Tuning a minibinder against adenosylhomocysteine nucleosidase

The surface covered here belongs to adenosylhomocysteine nucleosidase from Bacillota: a patch of beta strands, flanked by helices and loops, that mixes hydrophobic side chains with charged ones. A 76-residue minibinder lies across it. All the structures and outcomes described come from a model's predictions, and none has been measured in an experiment.

Target sequence: MNKTVKVGVVIADEQEYVPVRELAKRAGGFAAELYGDELTIIQTEKNGKTIEIYFVLCGIGKVNAAGATAFLIAHGVTHVISSGLSGGISGIARNGVTIGSKYIEHDFDLTPLGLEPAQKPQKNYIYHADEGLADIFKETCPGALTGVMVSGDCFVCEAERKKMLEETFSAMSCDMESAAVASVCFKAGVPFVAVRRISDYASEGAVESYREMNDKAEPNLIEIVMEGIGRI

Starting binder: MAFPIVVGNIILWARSELTENPDGSYSADARLAPEDPDDPAADVPVTVSGVKQRQFTPEGDRDVTSSDAPRVEVRR

Predicted starting complex, target first:
């Protein structure tokens, strides 16, 4: 029987990736490059399953994350996780771990053509987490909150923009990658979840709060991701 | 399958570490996904070049580096 689970983990920022490199050194992983992106491969076993984990440092933003996701899927990953830092919009505190239930590209705008905010001409522009993956991470991190993640190619740091995202999308958090990864996974029929940590409040002072957390390169989010992968 | 082989934009898996050939290329028996991974008959002998990867171990890092263009050749 085939028991191989292949998990792609898409990470945008250099500092978010530091714990991955440290984990690979301890676990006996492999470092390489794939399409010019840093690739880290860790193989492990749990419950009679072989687990191959493909971490990619894709770069910031929707295009970079989507490209890395498509390439991982083409190489046969069976599950995809987006991980990194996010801005908190509503109902979530700094340092909190979040699990995306829905994913929306908040910066897609065809409203001049009569569409709703973020609406694409295609019907599927609100993407959903895989329920099984989301449940695994809720069990792995019981304090994690579940909600709407919005993504766009901008750093949200103004109170008026934050308010608009909350009111328009009921957003819990914002980032620059999750909805792009979700979109590619939806097209491919691959189970997806984003598991992220709140670094700032997406308003005045967000840049300083983000830098303070990001510079620490704390391993706790990657540890949660690894523990959750072990439960698949 | 414990040993990934990353050649250009292709990822293969092998049952053992790469063996360096006299010409600087490497040999392995690699799995050609998406065939049945439990079937050892799906593994084929390959010669690879243009590999640039590092294995982390407690005894130190092990680099596999070939300066040739990336290539995967199935043997026989």
């Amino acid at each position: 029987m085939n028991k191989t689970v292949k998990v792609g983990v898409v990470i945008a920022d250099e500092q978010e990736y530091v714990p991955v490199r440290e984990l690979a050194k301890r676990a006996g992983g492999f470092a390489a490059e794939l399409y010019g992106d840093e690739l880290t491969i860790i193989q492990t076993e749990k419950n009679g399953k072989t687990i191959e984990i493909y971490f990619v440092l894709c770069g910031i933003g929707k295009v970079n994350a989507a490209g890395a996701t498509a390439f991982l899927i083409a190489h046969g990953v069976t599950h995809v996780i987006s991980s990194g830092l996010s801005g908190g919009i509503s109902g979530i505190a700094r340092n909190g771990v979040t699990i995306g239930s829905k994913y929306i590209e908040h910066d897609f705008d065809l409203t001049p053509l009569g569409l709703e905010p973020a609406q694409k001409p295609q019907k599927n522009y609100i993407y959903h987490a895989d329920e099984g993956l989301a449940d695994i991470f809720k069990e792995t991190c019981p304090g994690a909150l579940t909600g709407v993640m919005v993504s766009g190619d901008c750093f949200v740091c103004e109170a008026e923009r934050k308010k608009m995202l909350e009111e328009t999308f009921s957003a819990m958090s914002c980032d620059m990658e999750s909805a792009a990864v979700a979109s590619v996974c939806f097209k491919a029929g691959v189970p997806f979840v984003a598991v992220r940590r709140i670094s700032d409040y997406a308003s005045e002072g967000a840049v300083e709060s983000y830098r303070e957390m990001n510079d620490k390169a704390e391993p706790n989010l990657i540890e949660i991701v690894m523990e959750g992968i072990g439960r698949i | 399958m414990a040993f990934p082989i990353v050649v250009g934009n292709i990822i293969l898996w092998a049952r053992s570490e790469l063996t360096e050939n006299p010409d600087g290329s490497y040999s392995a028996d690699a799995r050609l996904a998406p065939e049945d991974p439990d079937d050892p008959a799906a593994d084929v002998p390959v010669t690879v070049s243009g590999v640039k990867q590092r294995q982390f171990t407690p005894e130190g890092d092990r680099d596999v580096t070939s300066s040739d263009a990336p290539r995967v050749e199935v043997r026989r």

At the outset, the binder's Phe3, Pro4, Val6, Ile11 and Trp13 rest on the target's strands, while a strand carrying binder Arg54 and Phe56 runs alongside target Gly29 to Ala31. Each mutant is made from the parent, meaning the best design so far, and is compared with it.

The first mutant combines Ala2→Ile, Trp13→Tyr, Ala33→Leu and Phe56→Leu, and is much less likely to bind, by the model, which finds no reliable placement for it. In the parent, Trp13 lies against the target's Ile41, Gln43 and Glu52 and hydrogen-bonds to Tyr54, while Phe56 covers target Ala24, Lys25 and Ala31. Ala2 and Ala33 contribute little contact. Shrinking both aromatic side chains could cost packing, but the blame cannot be assigned to any one substitution.

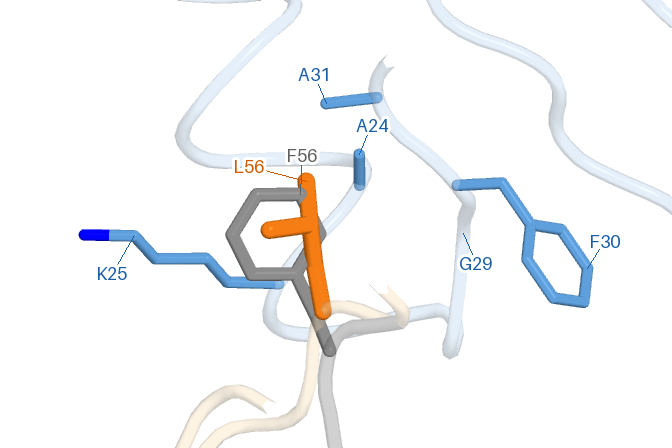
Phe56→Leu near target Ala24, Lys25, Phe30 and Ala31, with the old side chain in gray, the new one in orange and the target's residues in blue. Here and below, any dashes link polar atoms that lie close in one sampled model; the text goes by what most predictions agree on, which may be fewer bonds.

With Arg31→Asn and Arg54→Asn, predicted affinity decreases sharply, and the binding pose is uncertain. Binder Arg31 normally forms a salt bridge with target Glu52, despite sitting near the like charge of Lys6, and Arg54 makes a backbone hydrogen bond with target Ala31. Neutral asparagine cannot form that salt bridge, although either substitution might be responsible.

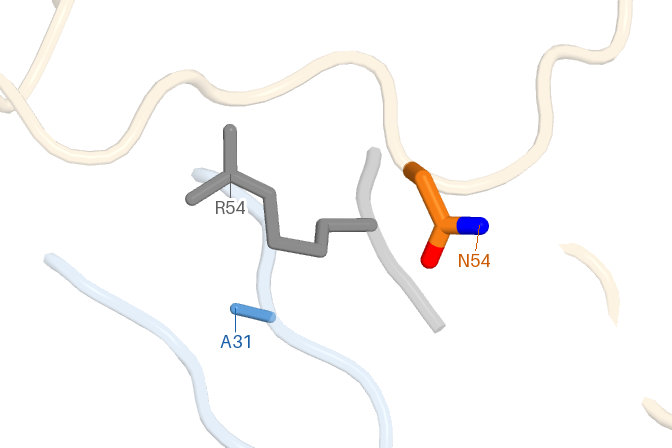
Arg54→Asn beside target Ala31, with the mutant laid onto the parent's pose.

Arg54→Leu on its own is predicted to bind far more weakly, with no dependable pose. The arginine's link to target Ala31 runs backbone to backbone, and leucine could in principle make it too, so the contacts do not explain the loss. The side chain may matter to the binder's own structure or charge.

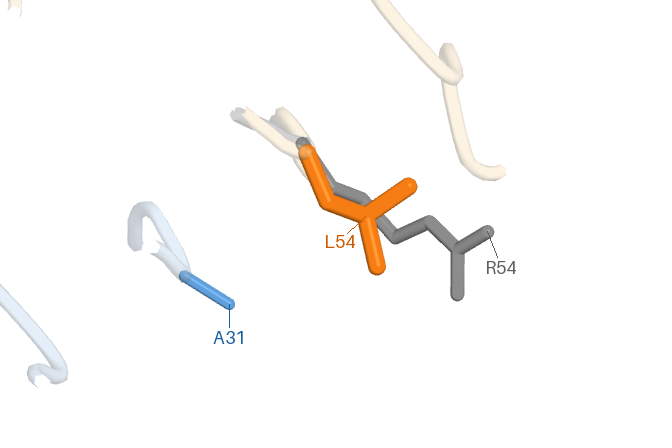
Arg54→Leu beside target Ala31.

Next come Ala33→Tyr and Gln53→Ile, and predicted affinity decreases. Binder position 33 has no lasting target contact with either side chain, and position 53 still only grazes target Phe30, Ala31 and Ala32. The changes appear elsewhere. Binder Val6 picks up target Leu34 and Leu39, and Gly8 forms a backbone hydrogen bond with target Tyr35, but Trp13 loses its hold on Gln43, Glu52 and Tyr54. The binder seems to shift, giving up more than it gains. The parent stays.

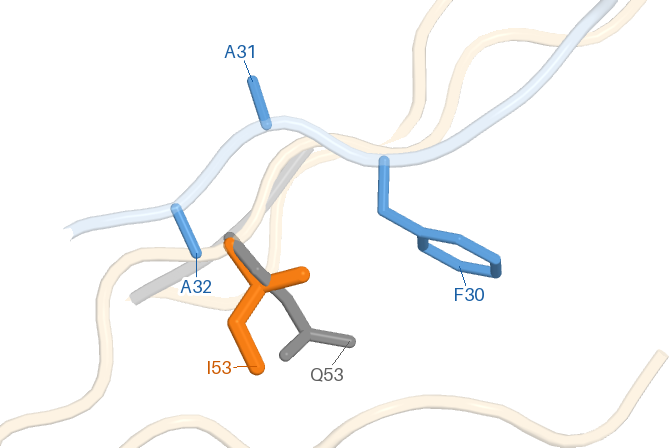
Gln53→Ile near target Phe30, Ala31 and Ala32.

Pro34→Asp is predicted to bind much more tightly. The binder's proline has no consistent contact, whereas the aspartate rests against target His75 and forms a backbone hydrogen bond with it. The surrounding loop engages too: the backbones of binder Ala33 and Glu35 hydrogen-bond to target Lys6, and Pro37 meets target Thr4. Proline has a constrained backbone and no amide hydrogen to donate, so replacing it plausibly lets the loop settle onto the target. This mutant becomes the parent.

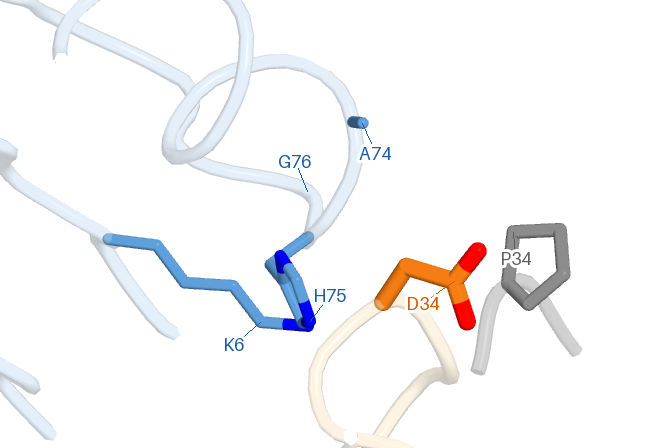
Pro34→Asp near target Lys6, Ala74, His75 and Gly76, with the old binder laid onto the new pose.

The pair Asp43→Trp and Phe56→Leu increases predicted affinity. Binder position 43 stays clear of the target before and after. Leu56 gives up the phenylalanine's contact with target Phe30, but still nestles against Ala24, Lys25, Gly29 and Ala31 and keeps the backbone hydrogen bond to Gly29. Binder Pro58 now reaches Lys25 as well. Leucine evidently fits this spot, though the gain cannot be credited to it separately from Trp43. Both are carried forward.

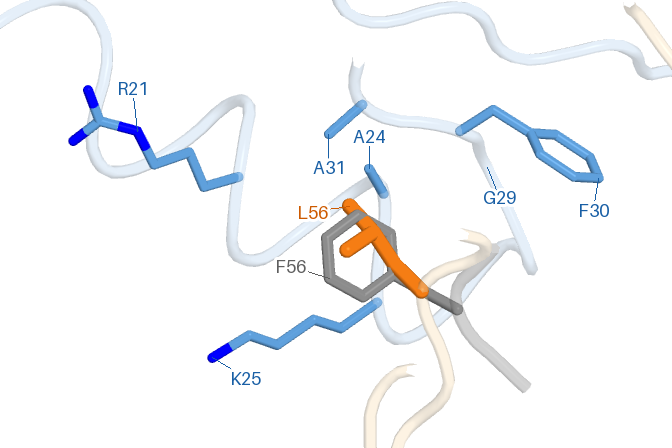
Phe56→Leu among target Arg21, Ala24, Lys25, Gly29, Phe30 and Ala31.

Ala33→Ile is less likely to bind than the new parent, by the model. The isoleucine keeps the backbone hydrogen bond to target Lys6 and adds packing against Tyr54, His75 and Gly76. Its neighbor in the binder, Asp34, loses both its hydrogen bond and its packing with His75. The branched side chain probably crowds the loop out of position, so the added contacts come at the expense of more useful ones.

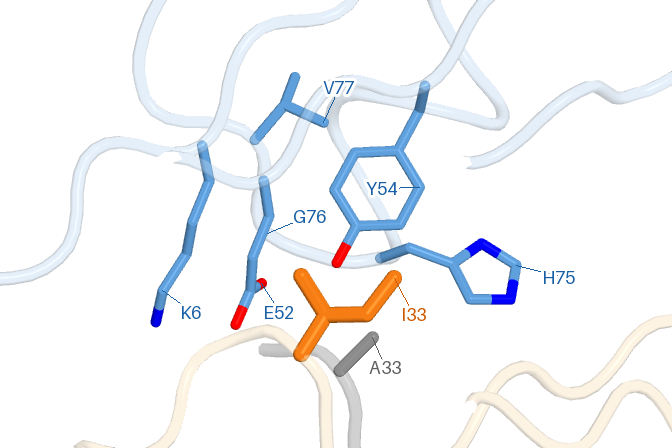
Ala33→Ile near target Lys6, Tyr54, His75 and Gly76.

For Ile11→Gly, predicted affinity falls steeply, and the model cannot place the binder with confidence. Ile11 sits on a binder strand and fits against target Leu34, Tyr54 and His75. Glycine offers no side chain to cover that largely hydrophobic patch, and it is a poor strand former, so both packing and fold may suffer.

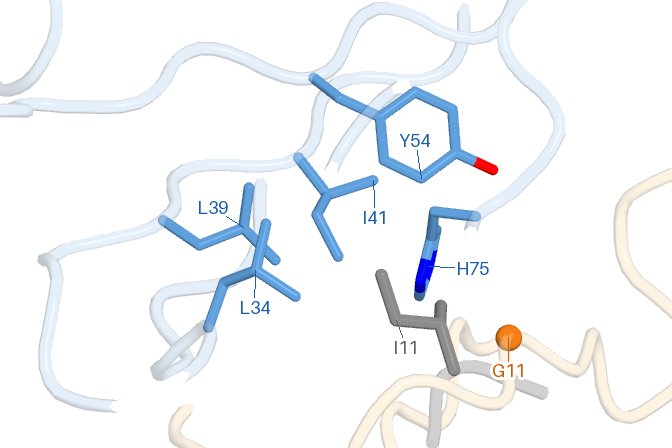
Ile11→Gly near target Leu34, Leu39, Ile41, Tyr54 and His75.

One residue earlier, Ile10→Thr leaves predicted affinity about the same. Both side chains merely brush target His75. Neighboring side chains on a strand point in opposite directions, which may be why this position is more forgiving than the next, and threonine keeps the branched shape that strands favor. The substitution is not kept.

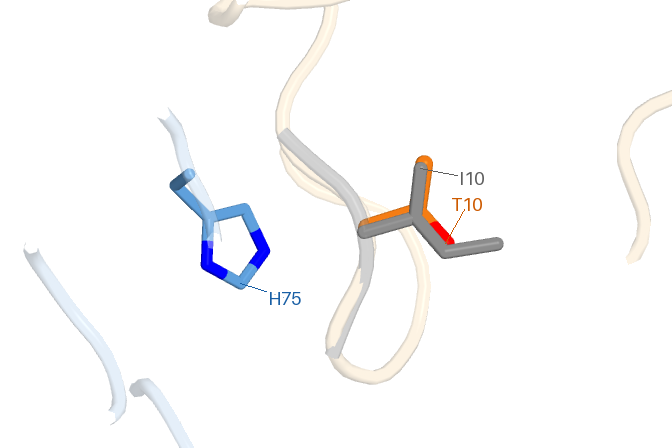
Ile10→Thr beside target His75.

Glu35→Ala is predicted to bind about as tightly as the parent. This binder loop residue hydrogen-bonds to target Lys6 through its backbone, and alanine does the same. The glutamate's charge apparently adds little, even with a lysine close by. The parent is unchanged.

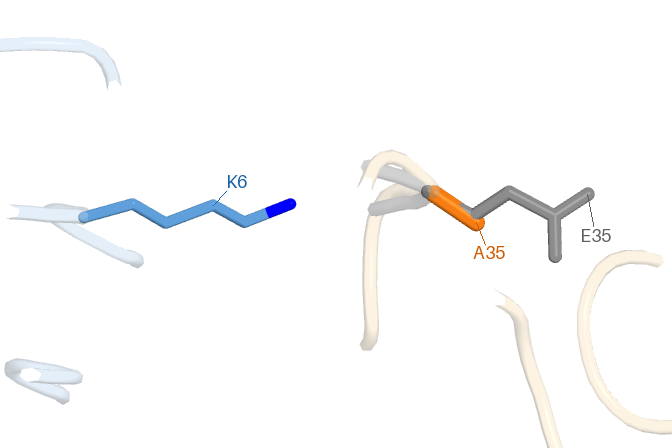
Glu35→Ala beside target Lys6.

A mutant carrying Asn9→Arg, Ile11→Glu, Gln53→Arg and Leu56→Tyr is far less likely to bind, by the model, and has no trustworthy pose. In the parent, Asn9 hydrogen-bonds to the backbone of target Tyr35, Gln53 leans on target Ala32, and Ile11 and Leu56 occupy their hydrophobic patches. Burying a charged glutamate against target Leu34 and Tyr54 is a likely problem, in keeping with the glycine result, but the other substitutions may contribute.

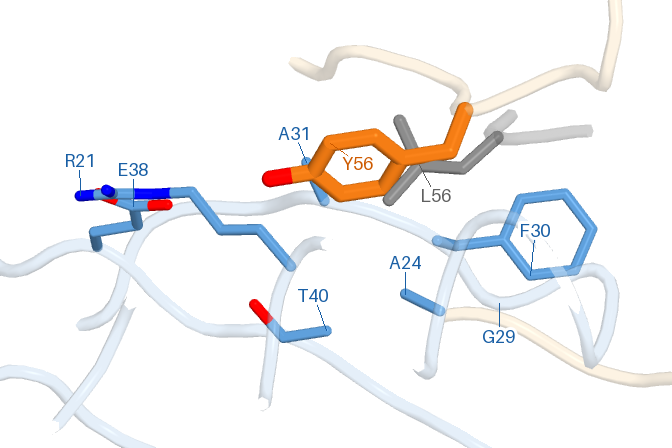
Leu56→Tyr near target Arg21, Ala24, Gly29, Phe30 and Ala31.

Combining Ile10→Thr, Glu35→Ala, Val51→Ile and Ala69→Asp increases predicted affinity. Thr10 still skims target His75, Ala35 keeps the backbone bond to Lys6, and the binder's loop positions 51 and 69 have no regular target contact. Binder Trp13 even loses a hydrogen bond to target Glu52, so the contacts do not account for the gain. Since the first two substitutions were neutral alone, it may come from the other two or from the combination. All four pass into the new parent.

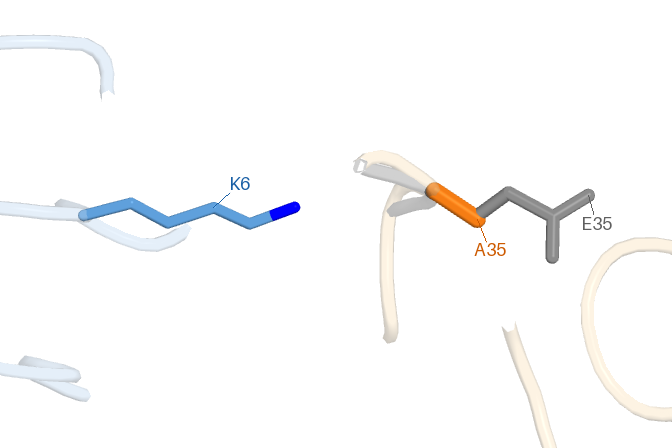
Glu35→Ala, in the combined mutant, beside target Lys6.

Arg31→Asn, now by itself, is predicted to bind much more weakly. The salt bridge to target Glu52 disappears, and the asparagine finds no stable partner. Binder Asp34 forms a salt bridge with target Lys6 but lets go of His75, and Ala33 loses its backbone bond to Lys6. Arg31 thus appears to anchor the adjoining loop as well as pairing with Glu52, which outweighs any repulsion from Lys6.

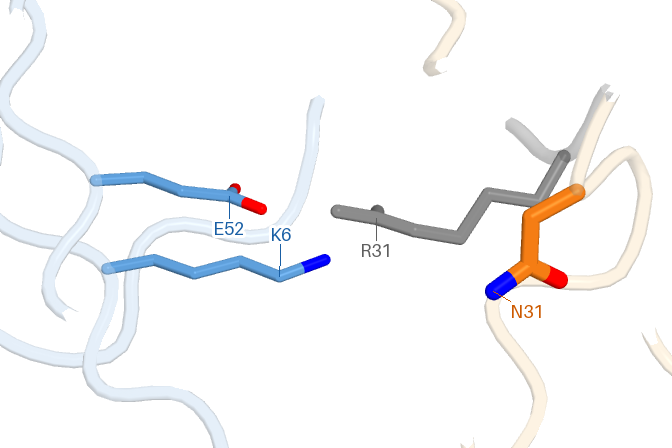
Arg31→Asn near target Lys6 and Glu52.

Together, Asn9→Lys and Leu56→Glu bring a large decrease in predicted affinity. Lys9 still touches target Tyr35 and keeps a backbone hydrogen bond to His75, but lacks the asparagine's bond to the Tyr35 backbone. Glu56 has no sustained contact with the target, and binder Pro58 comes away from Lys25. Widely separated parts of the interface are disturbed at once.

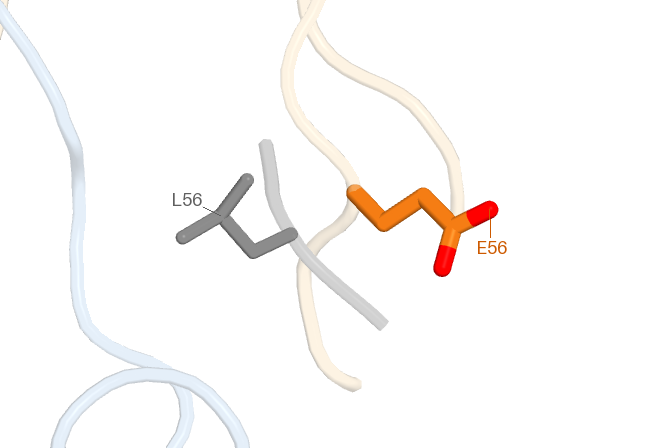
Leu56→Glu, with the old binder laid onto the new pose and no target residue close enough to be drawn.

With Asp34→Gln and Gln53→Arg, the binder is predicted to bind more weakly. Gln34 preserves the packing and the backbone bond with target His75, and Arg53 settles against target Phe30, which the glutamine only grazed. These contacts offer no clear reason for the decline. Losing a negative charge near target Lys6 could matter, but so could the new arginine.

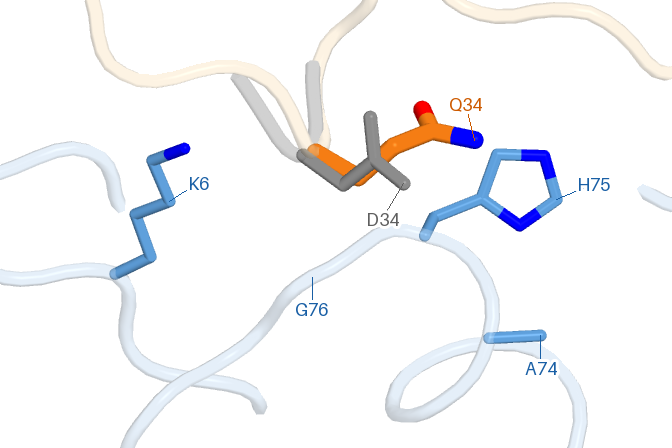
Asp34→Gln near target Lys6, Ala74, His75 and Gly76.

Leu56→Glu alone decreases predicted affinity. The glutamate keeps the backbone bond to target Gly29 and still touches Lys25, but the packing against Ala24, Gly29 and Ala31 is gone, as is binder Pro58's contact with Lys25. Despite the nearby lysine, this site seems to prefer a hydrophobic side chain. The loss is smaller than when Asn9→Lys accompanied it, suggesting that the change at position 9 carried its own cost.

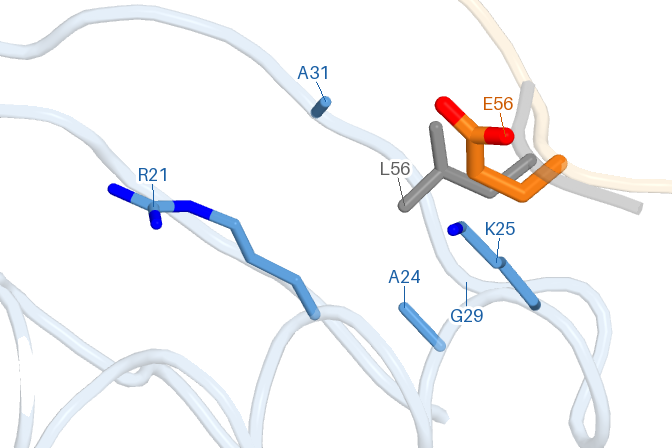
Leu56→Glu among target Arg21, Ala24, Lys25, Gly29 and Ala31.

The best design overall carries Ile10→Thr, Pro34→Asp, Glu35→Ala, Asp43→Trp, Val51→Ile, Phe56→Leu and Ala69→Asp. It is predicted to bind much more tightly than the starting binder, and its interface is modelled with confidence.

Final binder: MAFPIVVGNTILWARSELTENPDGSYSADARLADADPDDPAAWVPVTVSGIKQRQLTPEGDRDVTSSDDPRVEVRR

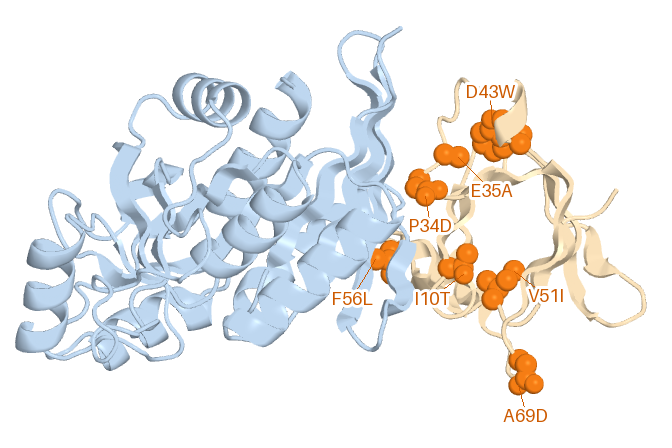
The whole final complex, with the target in pale blue, the binder in pale orange and the side chains that differ from the start as orange spheres.

For this target, the predictions favor hydrophobic packing held in place by specific polar bonds. The binder should offer a side chain like Ile11 to the target's Leu34, Leu39, Tyr54 and His75, and one like Leu56 to Ala24, Lys25 and Ala31. Arg31 supplies the positive partner for target Glu52. Arg54 is worth keeping too, although its only modelled bond is through the backbone. Trp13 against target Ile41 and Tyr54, and Asn9 against Tyr35, also look valuable, though neither was changed alone.

The predictions also favor a loop that can lay its backbone against target Lys6 and His75, with a small alanine at binder position 33 and aspartate in place of proline at 34. Positions 10 and 35 tolerate the substitutions tried. The things to avoid are bulk at 33, glycine at 11, glutamate in the hydrophobic sites, and the removal of either Arg31 or Arg54.